# Reshaping an antibody against an excisionase family protein

Our target is an excisionase family DNA binding protein from Sphingomonadales: MKPYSTPEKLPCPAYLPVEPVSVRIPTAVKLTGLSRSTIYNLIRSGDLDTAKVGSVTLIPVDSLRRFVDSRRIKSE

We start from this antibody Fv, numbered sequentially along each chain: VH: QITLKESGPTLVKPTQTLTLTCTFSGFSFSEDGVIVSWIRQPPGKALEWLASIYYDDDKRYNPSLKSRLTVTKDTSKNQVVLTMTNMDPVDTATYYCARAKYNLMSYWGQGTLVTVSS VL: DIQMTQSPSSLSTSVGDRVTITCRASQDISNYVAWYQQKPGKAPKLLIYDANNLQSGVASRFSGSGSGTDFTFTISSLQPEDVATYFCQQDYSDPWTFGQGTKLEIK

Folding the sequences together gives this model.
């Protein structure tokens, strides 16, 4: 007589490190160290790209990286 | 089709608390980047920003007035409420609510004149 | 607080003339300046944002320029309907602040 088996629950996705493709505005504030007002102004000016999903505004992470990189001050 | 309208008392006595309601249509706080702001203008004088309430319920106040101001929203009624305590005759002004998106105040209510006198 | 100092305080000129109004910020605010038109008894109407961007539905005779601390608003050819008070505003940082205004009249 075979014992029954109970399927193991998979780990919650929150345990896995994930590199995001895009972020919402509060996370963009945390990642950049810029104020929310500055992030808003950069969205308005087009200096940061956005994607709309319904009412949600997403900022691609590569857009944040390009912006910060473009503002680097070389020490030389 | 975005509209905002201010409502509340037009006359208050010194020391009283002013409560103004902004009723709006054509947008909602479900939209990221939406802000409703309160701005006043004393007769013949410059505009003065008072407070903003953000789509995520964050609130900002003019530091010179912060102890007197409270802003709240009711998303189900499409309303924003401003409360200003300890009114004084120098607070006589037209009070506007405006909708901003990413800080840009593109839509304004018609304003309401509030007179503070004995 | 960032002070916005506007000049002139009033201006009287003729239809068809070029109008120039200036605004100076008390500190570098990049290009984060807006310009508004306000007619008596009416709310302000946004004309220009980010120093030089024309708001949708606004006539092309209106323009803006400048960055840093010095900003200019221009009406290329004044029309009768342009009689109003004009304000600059910074949205660089809290508190948002406005210029004192320029009252524009026709001779």
């Amino acid at each position: 007589m075979k014992p029954y088996s109970t399927p193991e629950k998979l780990p919650c996705p929150a345990y896995l490190p994930v590199e995001p493709v895009s972020v919402r505005i509060p996370t963009a504030v945390k990642l950049t160290g810029l104020s929310r007002s500055t992030i808003y102004n950069l969205i308005r000016s087009g200096d940061l790209d956005t994607a709309k999903v319904g009412s949600v505004t997403l900022i691609p992470v590569d857009s944040l990286r390009r912006f910060v990189d473009s503002r680097r001050i070389k020490s030389e | 089709q975005i509209t905002l309208k201010e409502s509340g008392p037009t006359l208050v006595k010194p020391t009283q608390t002013l409560t103004l309601t902004c009723t709006f249509s054509g947008f909602s706080f479900s939209e990221d980047g939406v802000i409703v702001s309160w701005i006043r203008q004393p007769p013949g004088k410059a505009l003065e920003w008072l407070a903003s309430i953000y789509y995520d319920d964050d609130k900002r106040y003019n530091p010179s007035l912060k102890s007197r101001l409270t802003v709240t929203k009711d998303t189900s009624k499409n309303q924003v409420v401003l409360t200003m305590t300890n009114m004084d005759p120098v607070d006589t002004a037209t009070y506007y609510c405006a909708r901003a998106k990413y800080n840009l105040m593109s839509y304004w209510g018609q304003g309401t004149l509030v007179t503070v006198s004995s | 607080d960032i002070q916005m100092t506007q000049s002139p305080s009033s201006l009287s000129t003729s239809v068809g003339d070029r109008v120039t109004i200036t605004c100076r910020a008390s500190q570098d605010i990049s290009n984060y300046v807006a310009w508004y038109q306000q007619k008596p008894g009416k709310a302000p109407k946004l004309l220009i944002y980010d120093a030089n961007n024309l708001q949708s539905g606004v006539a092309s005779r209106f323009s803006g320029s400048g960055s840093g601390t010095d900003f200019t608003f221009t009406i290329s050819s004044l029309q009768p309907e342009d009689v109003a008070t004009y304000f600059c505003q910074q949205d660089y940082s809290d508190p948002w602040t406005f210029g004192q205004g320029t009252k524009l009249e026709i001779k």

Every structure and outcome we discuss is a computer prediction rather than a measurement.

## Step 1: heavy-chain Y54T and Y55W

Should Y54T and Y55W be adopted, the target is predicted to be held about as tightly. Shrinking Y54 gives up most of its packing against the target's R36 and Y40. Next door, tryptophan settles against the target's I25, P26 and Y40, which Y55 only grazes. Loss and gain may cancel, and the starting antibody remains our working design.

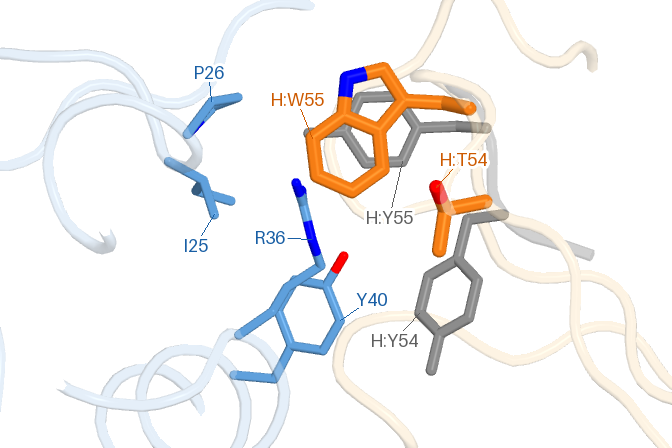
Heavy-chain Y54T and Y55W, with old side chains gray, new ones orange, and target I25, P26, R36 and Y40 blue. Throughout, dashed lines are the polar contacts of just the one model drawn; the description keeps to bonds found in a majority of the models.

## Step 2: heavy-chain R60N and light-chain D50P

Predicted binding for this variant seems far weaker than for the working design, and no reliable arrangement emerges. R60N removes a positive charge near the target's R36, while D50P removes a salt bridge to its R44. Proline could also distort the loop, but we cannot separate the two substitutions. We keep neither.

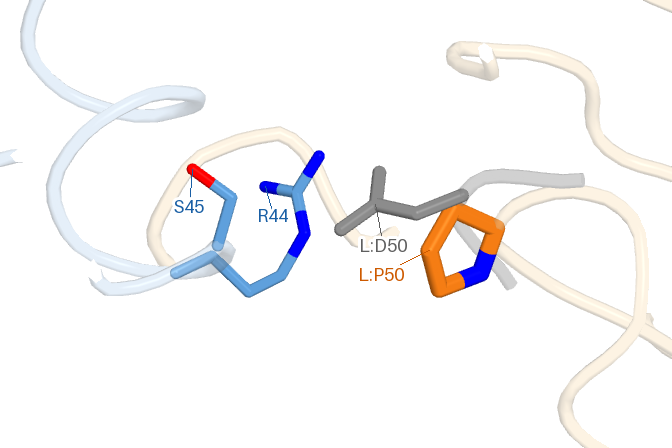
Light-chain D50P beside target R44 and S45.

## Step 3: light-chain S93N

S93N likely leaves complex formation unaffected, according to the prediction. Neither serine nor asparagine makes a lasting target contact from this spot in CDR-L3, so the exchange presumably has little to act on. Serine stays.

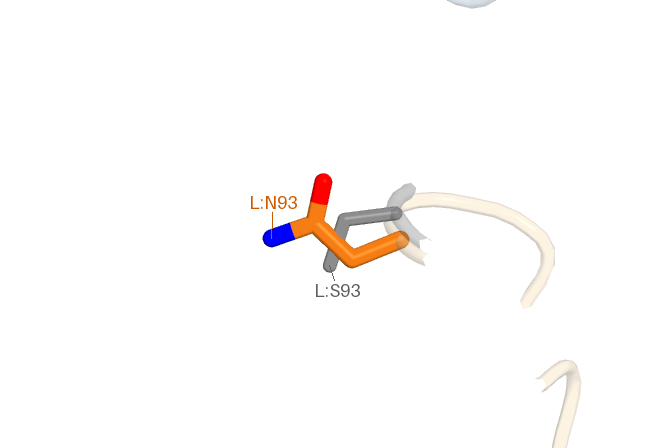
Light-chain S93N, with no target residue near enough to show.

## Step 4: heavy-chain E31S

Should E31S be adopted, we expect a much weaker hold on the target. That may surprise you, because this CDR-H1 glutamate only brushes the target's S55. Yet with serine, the antibody cannot be placed with confidence. The contacts do not explain it, and we retain glutamate.

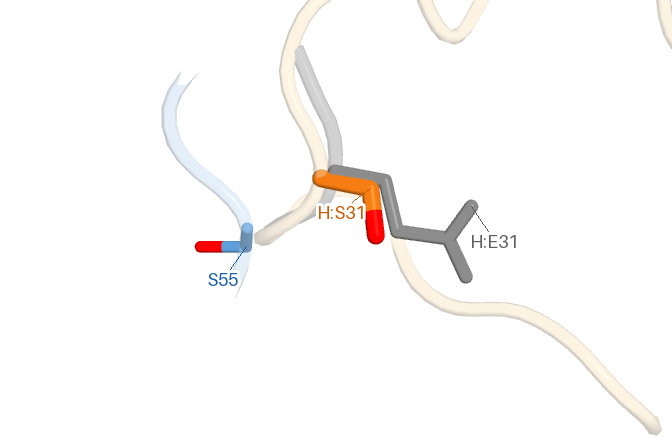
Heavy-chain E31S near target S55, overlaid on the earlier pose.

## Step 5: heavy-chain R60L

Computed binding strength for R60L seems level with the working design. This CDR-H2 arginine sits near the target's R36, positive against positive, whereas leucine has no persistent contact. Removing the apparent repulsion seems to buy little by itself, so we leave arginine in place.

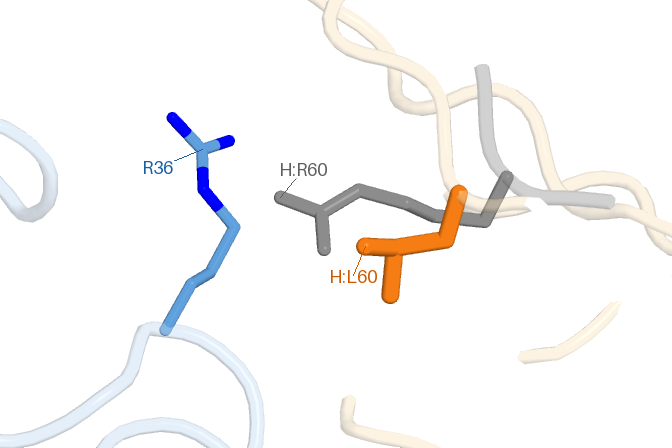
Heavy-chain R60L near target R36.

## Step 6: heavy-chain D32M

D32M is predicted to disfavor complex formation. Consider what this CDR-H1 aspartate does at the target: it forms a salt bridge with R24, rests against V56, and hydrogen bonds to the backbones of S55 and T57. Methionine is longer and uncharged, probably a poor match for that polar network. The pose becomes uncertain, and aspartate stays.

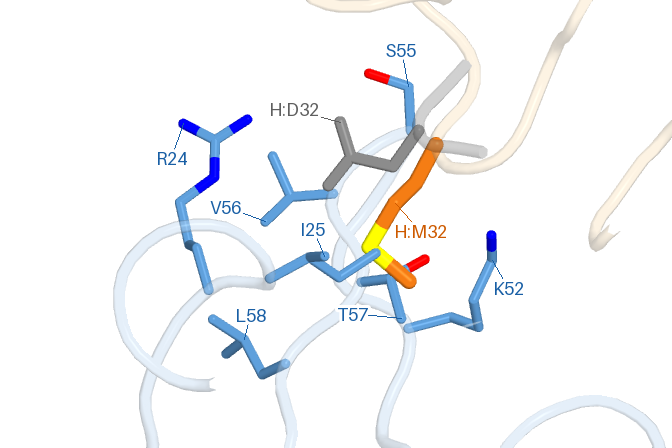
Heavy-chain D32M on the earlier pose, with target R24, S55, V56 and T57.

## Step 7: heavy-chain Y55W and D58E

Should Y55W and D58E be adopted, the modelled grip on the target weakens. Tryptophan again turns a glancing touch into packing against the target's I25, P26 and Y40. Glutamate preserves aspartate's packing and salt bridge with the target's R36. These CDR-H2 contacts offer no clear reason for the decline, and we drop the pair.

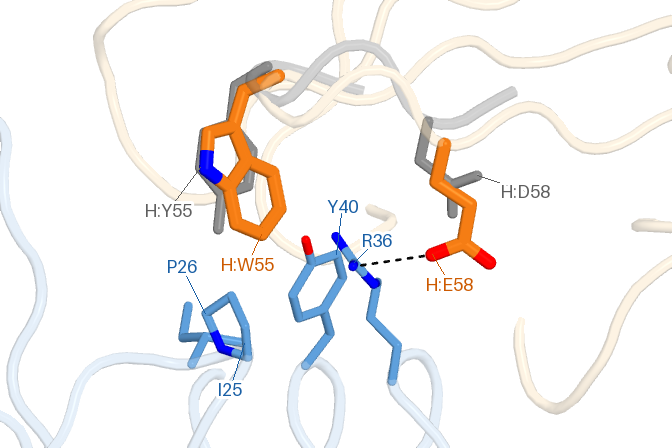
Heavy-chain Y55W and D58E with target I25, P26, R36 and Y40.

## Step 8: heavy-chain Y102F

Predicted binding for Y102F seems stronger than for the working design. This CDR-H3 residue still lies against the target's I25, Y40 and I43, and keeps its backbone hydrogen bond to R44. Deleting the hydroxyl replaces a hydrogen bond to the target's T57 with packing. We can infer that this largely hydrophobic patch prefers a less polar ring, and we carry F102 forward.

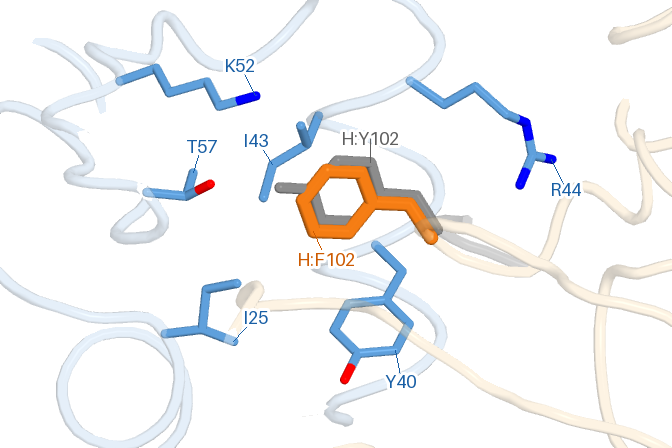
Heavy-chain Y102F among target I25, Y40, I43, R44 and T57.

## Step 9: light-chain D91Q

D91Q is expected to disfavor complex formation severely. This CDR-L3 aspartate makes a backbone hydrogen bond to the target's N41 and a salt bridge with its R44. With glutamine the pose shifts, leaving the residue skimming the target's K30 and L31 instead. The contacts do not tell us why it moves. We discard the substitution.

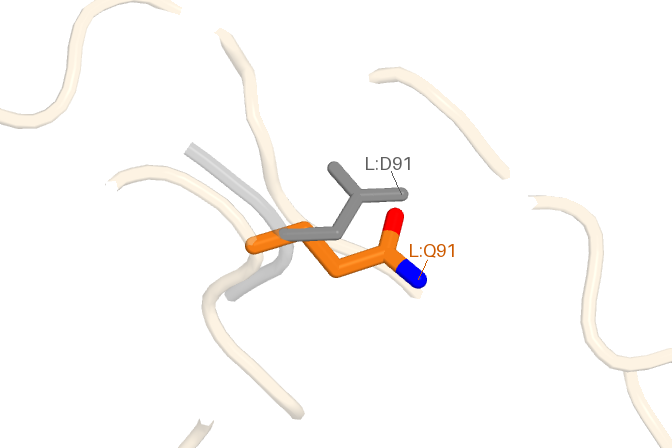
Light-chain D91Q, with the old binder overlaid on the new pose and no target residue close enough to draw.

## Step 10: light-chain D91Y

Should D91Y be adopted, the target is predicted to be held about equally tightly. Tyrosine keeps the backbone bond to the target's N41 and leans against R44 in place of the salt bridge. Heavy-chain N103 also gains a hydrogen bond to the target's S37 backbone. So a negative charge appears dispensable here, but the working design stays as it is.

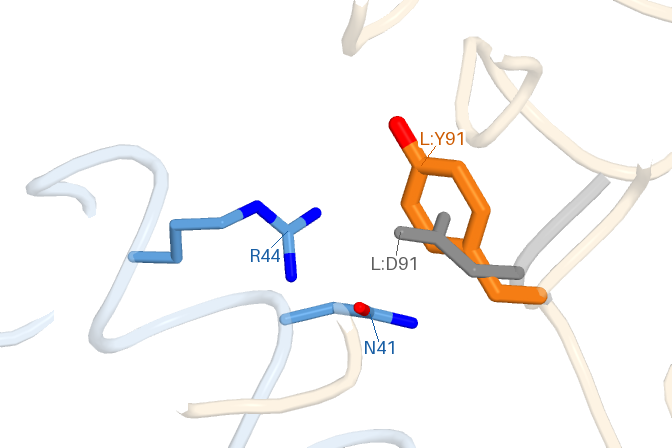
Light-chain D91Y beside target N41 and R44.

## Step 11: light-chain D91T

Modelled binding strength for D91T seems higher than for the working design. Threonine preserves the backbone bond to the target's N41 and trades the R44 salt bridge for a hydrogen bond. Heavy-chain N103 gains a bond to the target's S37 backbone, and the light-chain Y92 backbone gains one to N41. Perhaps this compact, neutral residue helps the loops settle against the helix. We adopt it.

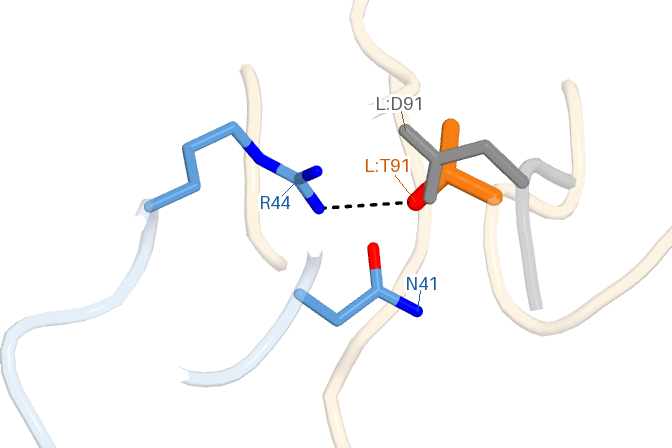
Light-chain D91T beside target N41 and R44.

## Step 12: heavy-chain K101Q and light-chain S93F

Together, K101Q and S93F are predicted to disfavor complex formation strongly. Glutamine removes a positive charge near the target's K52, while phenylalanine adds bulk where serine now just reaches the target's S37. No dependable pose results, so we cannot say which is responsible, and both are set aside.

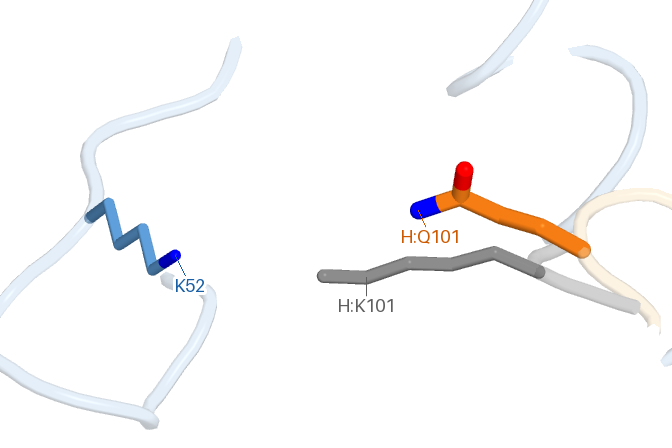
Heavy-chain K101Q near target K52, overlaid on the earlier pose.

## Step 13: heavy-chain G33Y and light-chain S93H

Should G33Y and S93H be adopted, we expect the target to be held far more weakly. The glycine grazes the target's Y40, and the serine its S37. Putting rings in both places may crowd the interface, although the resulting structure is too uncertain to confirm that. We keep the small residues.

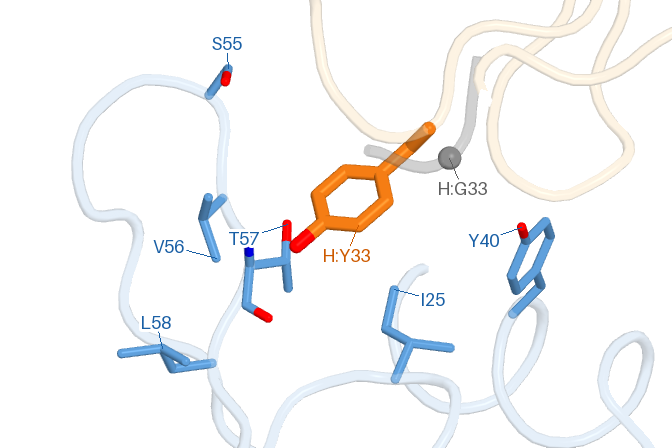
Heavy-chain G33Y on the earlier pose, with target I25, Y40 and S55 through L58.

## Step 14: heavy-chain F102I and light-chain D50Y

Computed binding for this variant seems far weaker than for the working design, with no trustworthy placement. F102I removes the ring lying against the target's I25, Y40 and I43, and D50Y removes a salt bridge to its R44. Either loss could matter, and neither substitution goes forward.

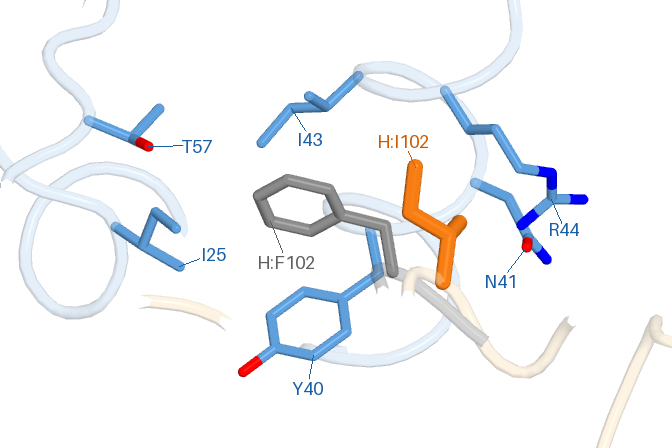
Heavy-chain F102I on the earlier pose, with target I25, Y40, I43 and R44.

## Step 15: heavy-chain D32P

D32P likely impairs complex formation badly, by this prediction. Aspartate here nestles against the target's V56 and T57 and hydrogen bonds to the S55 and T57 backbones. Proline has neither a backbone amide hydrogen nor a polar side chain, so it plausibly disrupts that pairing. The pose is unresolved, and we retain aspartate.

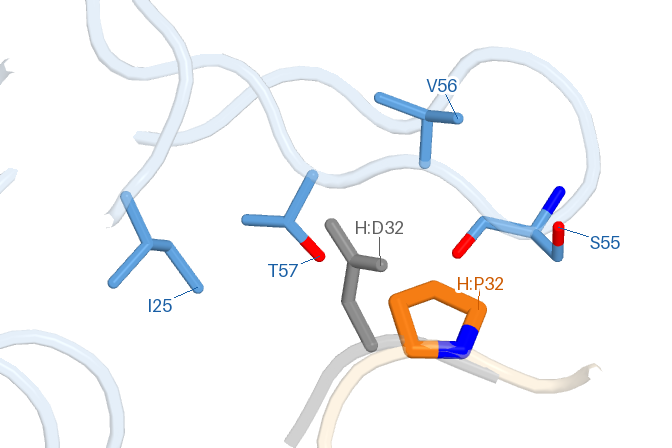
Heavy-chain D32P on the earlier pose, with target I25, S55, V56 and T57.

## Step 16: heavy-chain R60V and light-chain P95L

Should R60V and P95L be adopted, the target is predicted to be held more tightly, and we take both. R60 has no steady contact by now, and valine only brushes the target's R36. Neither proline nor leucine at light-chain 95 engages the target consistently.

The benefit may therefore be indirect. Light-chain D94 gains a salt bridge to the target's R36, light-chain T91 a backbone hydrogen bond to its S37, and heavy-chain F102 renewed packing against its T57. Meanwhile, light-chain Y92 loses its bond to the target's N41. We cannot credit either substitution alone.

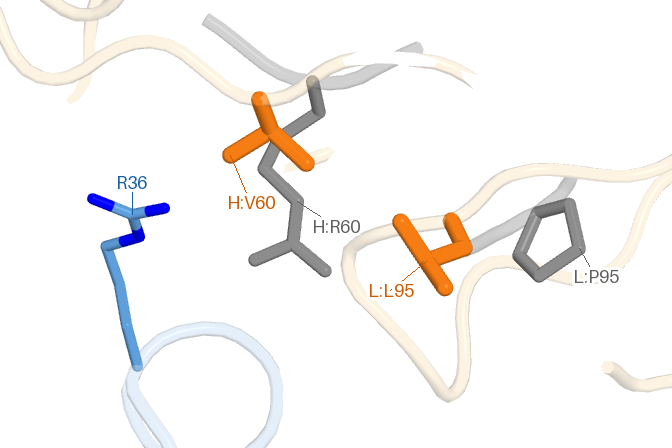
Heavy-chain R60V and light-chain P95L with target R36.

## Step 17: heavy-chain D32Q and light-chain T91V

Predicted binding strength for this variant seems far below that of the working design. Valine preserves threonine's backbone bonds to the target's S37 and N41. Glutamine, however, keeps only the packing against the target's T57, losing the R24 salt bridge, the V56 contact and the hydrogen bonds. That points toward D32Q without isolating it. We reject the pair.

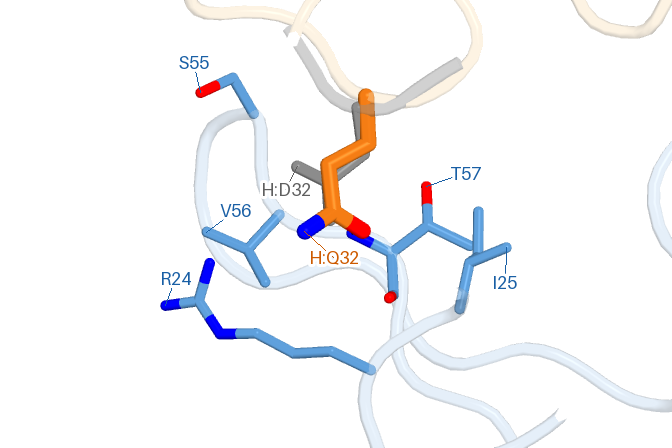
Heavy-chain D32Q with target R24, S55, V56 and T57.

## Step 18: heavy-chain F102N

F102N is predicted to disfavor complex formation sharply, leaving no convincing pose. A small polar amide probably cannot cover the target's I25, Y40, I43 and T57 as the aromatic ring does. Phenylalanine stays.

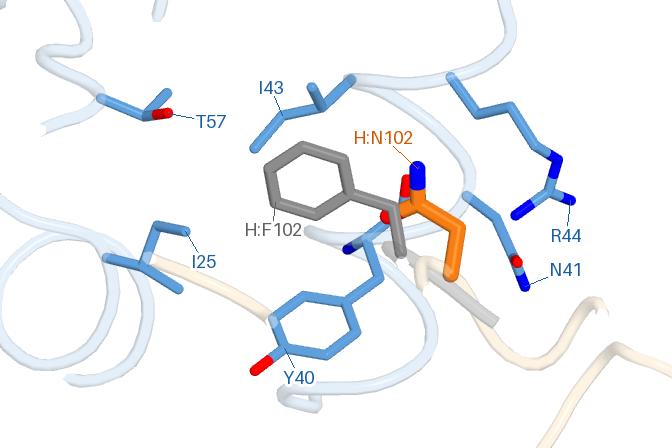
Heavy-chain F102N on the earlier pose, with target I25, Y40, I43 and T57.

## What this target wants from a binder

Our best design carries heavy-chain R60V and Y102F with light-chain D91T and P95L. Its predicted binding is far better than at the start, and its modelled interface is moderately confident.

Here is its sequence: VH: QITLKESGPTLVKPTQTLTLTCTFSGFSFSEDGVIVSWIRQPPGKALEWLASIYYDDDKVYNPSLKSRLTVTKDTSKNQVVLTMTNMDPVDTATYYCARAKFNLMSYWGQGTLVTVSS VL: DIQMTQSPSSLSTSVGDRVTITCRASQDISNYVAWYQQKPGKAPKLLIYDANNLQSGVASRFSGSGSGTDFTFTISSLQPEDVATYFCQQTYSDLWTFGQGTKLEIK

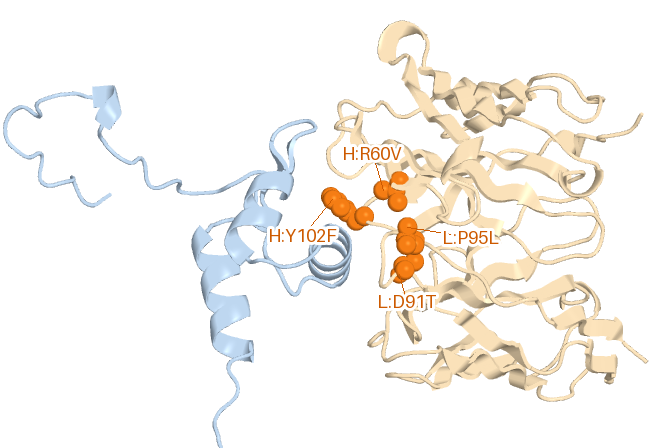
The final complex, with the target pale blue, the binder pale orange, and side chains that differ from the start as orange spheres.

So what should you take away? The predictions favor a nonpolar aromatic ring at heavy-chain 102, against the target's I25, Y40 and I43, and aspartate at heavy-chain 32, pairing with its R24 and S55 through T57. Heavy-chain I35 and Y54 add packing on the target's Y40, while heavy-chain N103 hydrogen bonds to its S37 and N41.

The favored design also meets the target's other interface arginines with acids: heavy-chain D58 and light-chain D94 at R36, and light-chain D50 at R44. But charge is not the whole story. At light-chain 91, small neutral threonine fares better than aspartate, and heavy-chain V60 and light-chain L95 help as a pair with hardly any direct contact.

Finally, the predictions argue against methionine or proline at heavy-chain 32, asparagine at heavy-chain 102, glutamine at light-chain 91, and serine at heavy-chain 31. Replacing light-chain D50, or adding bulk at heavy-chain 33 or light-chain 93, also looks risky, although that evidence comes only from paired substitutions.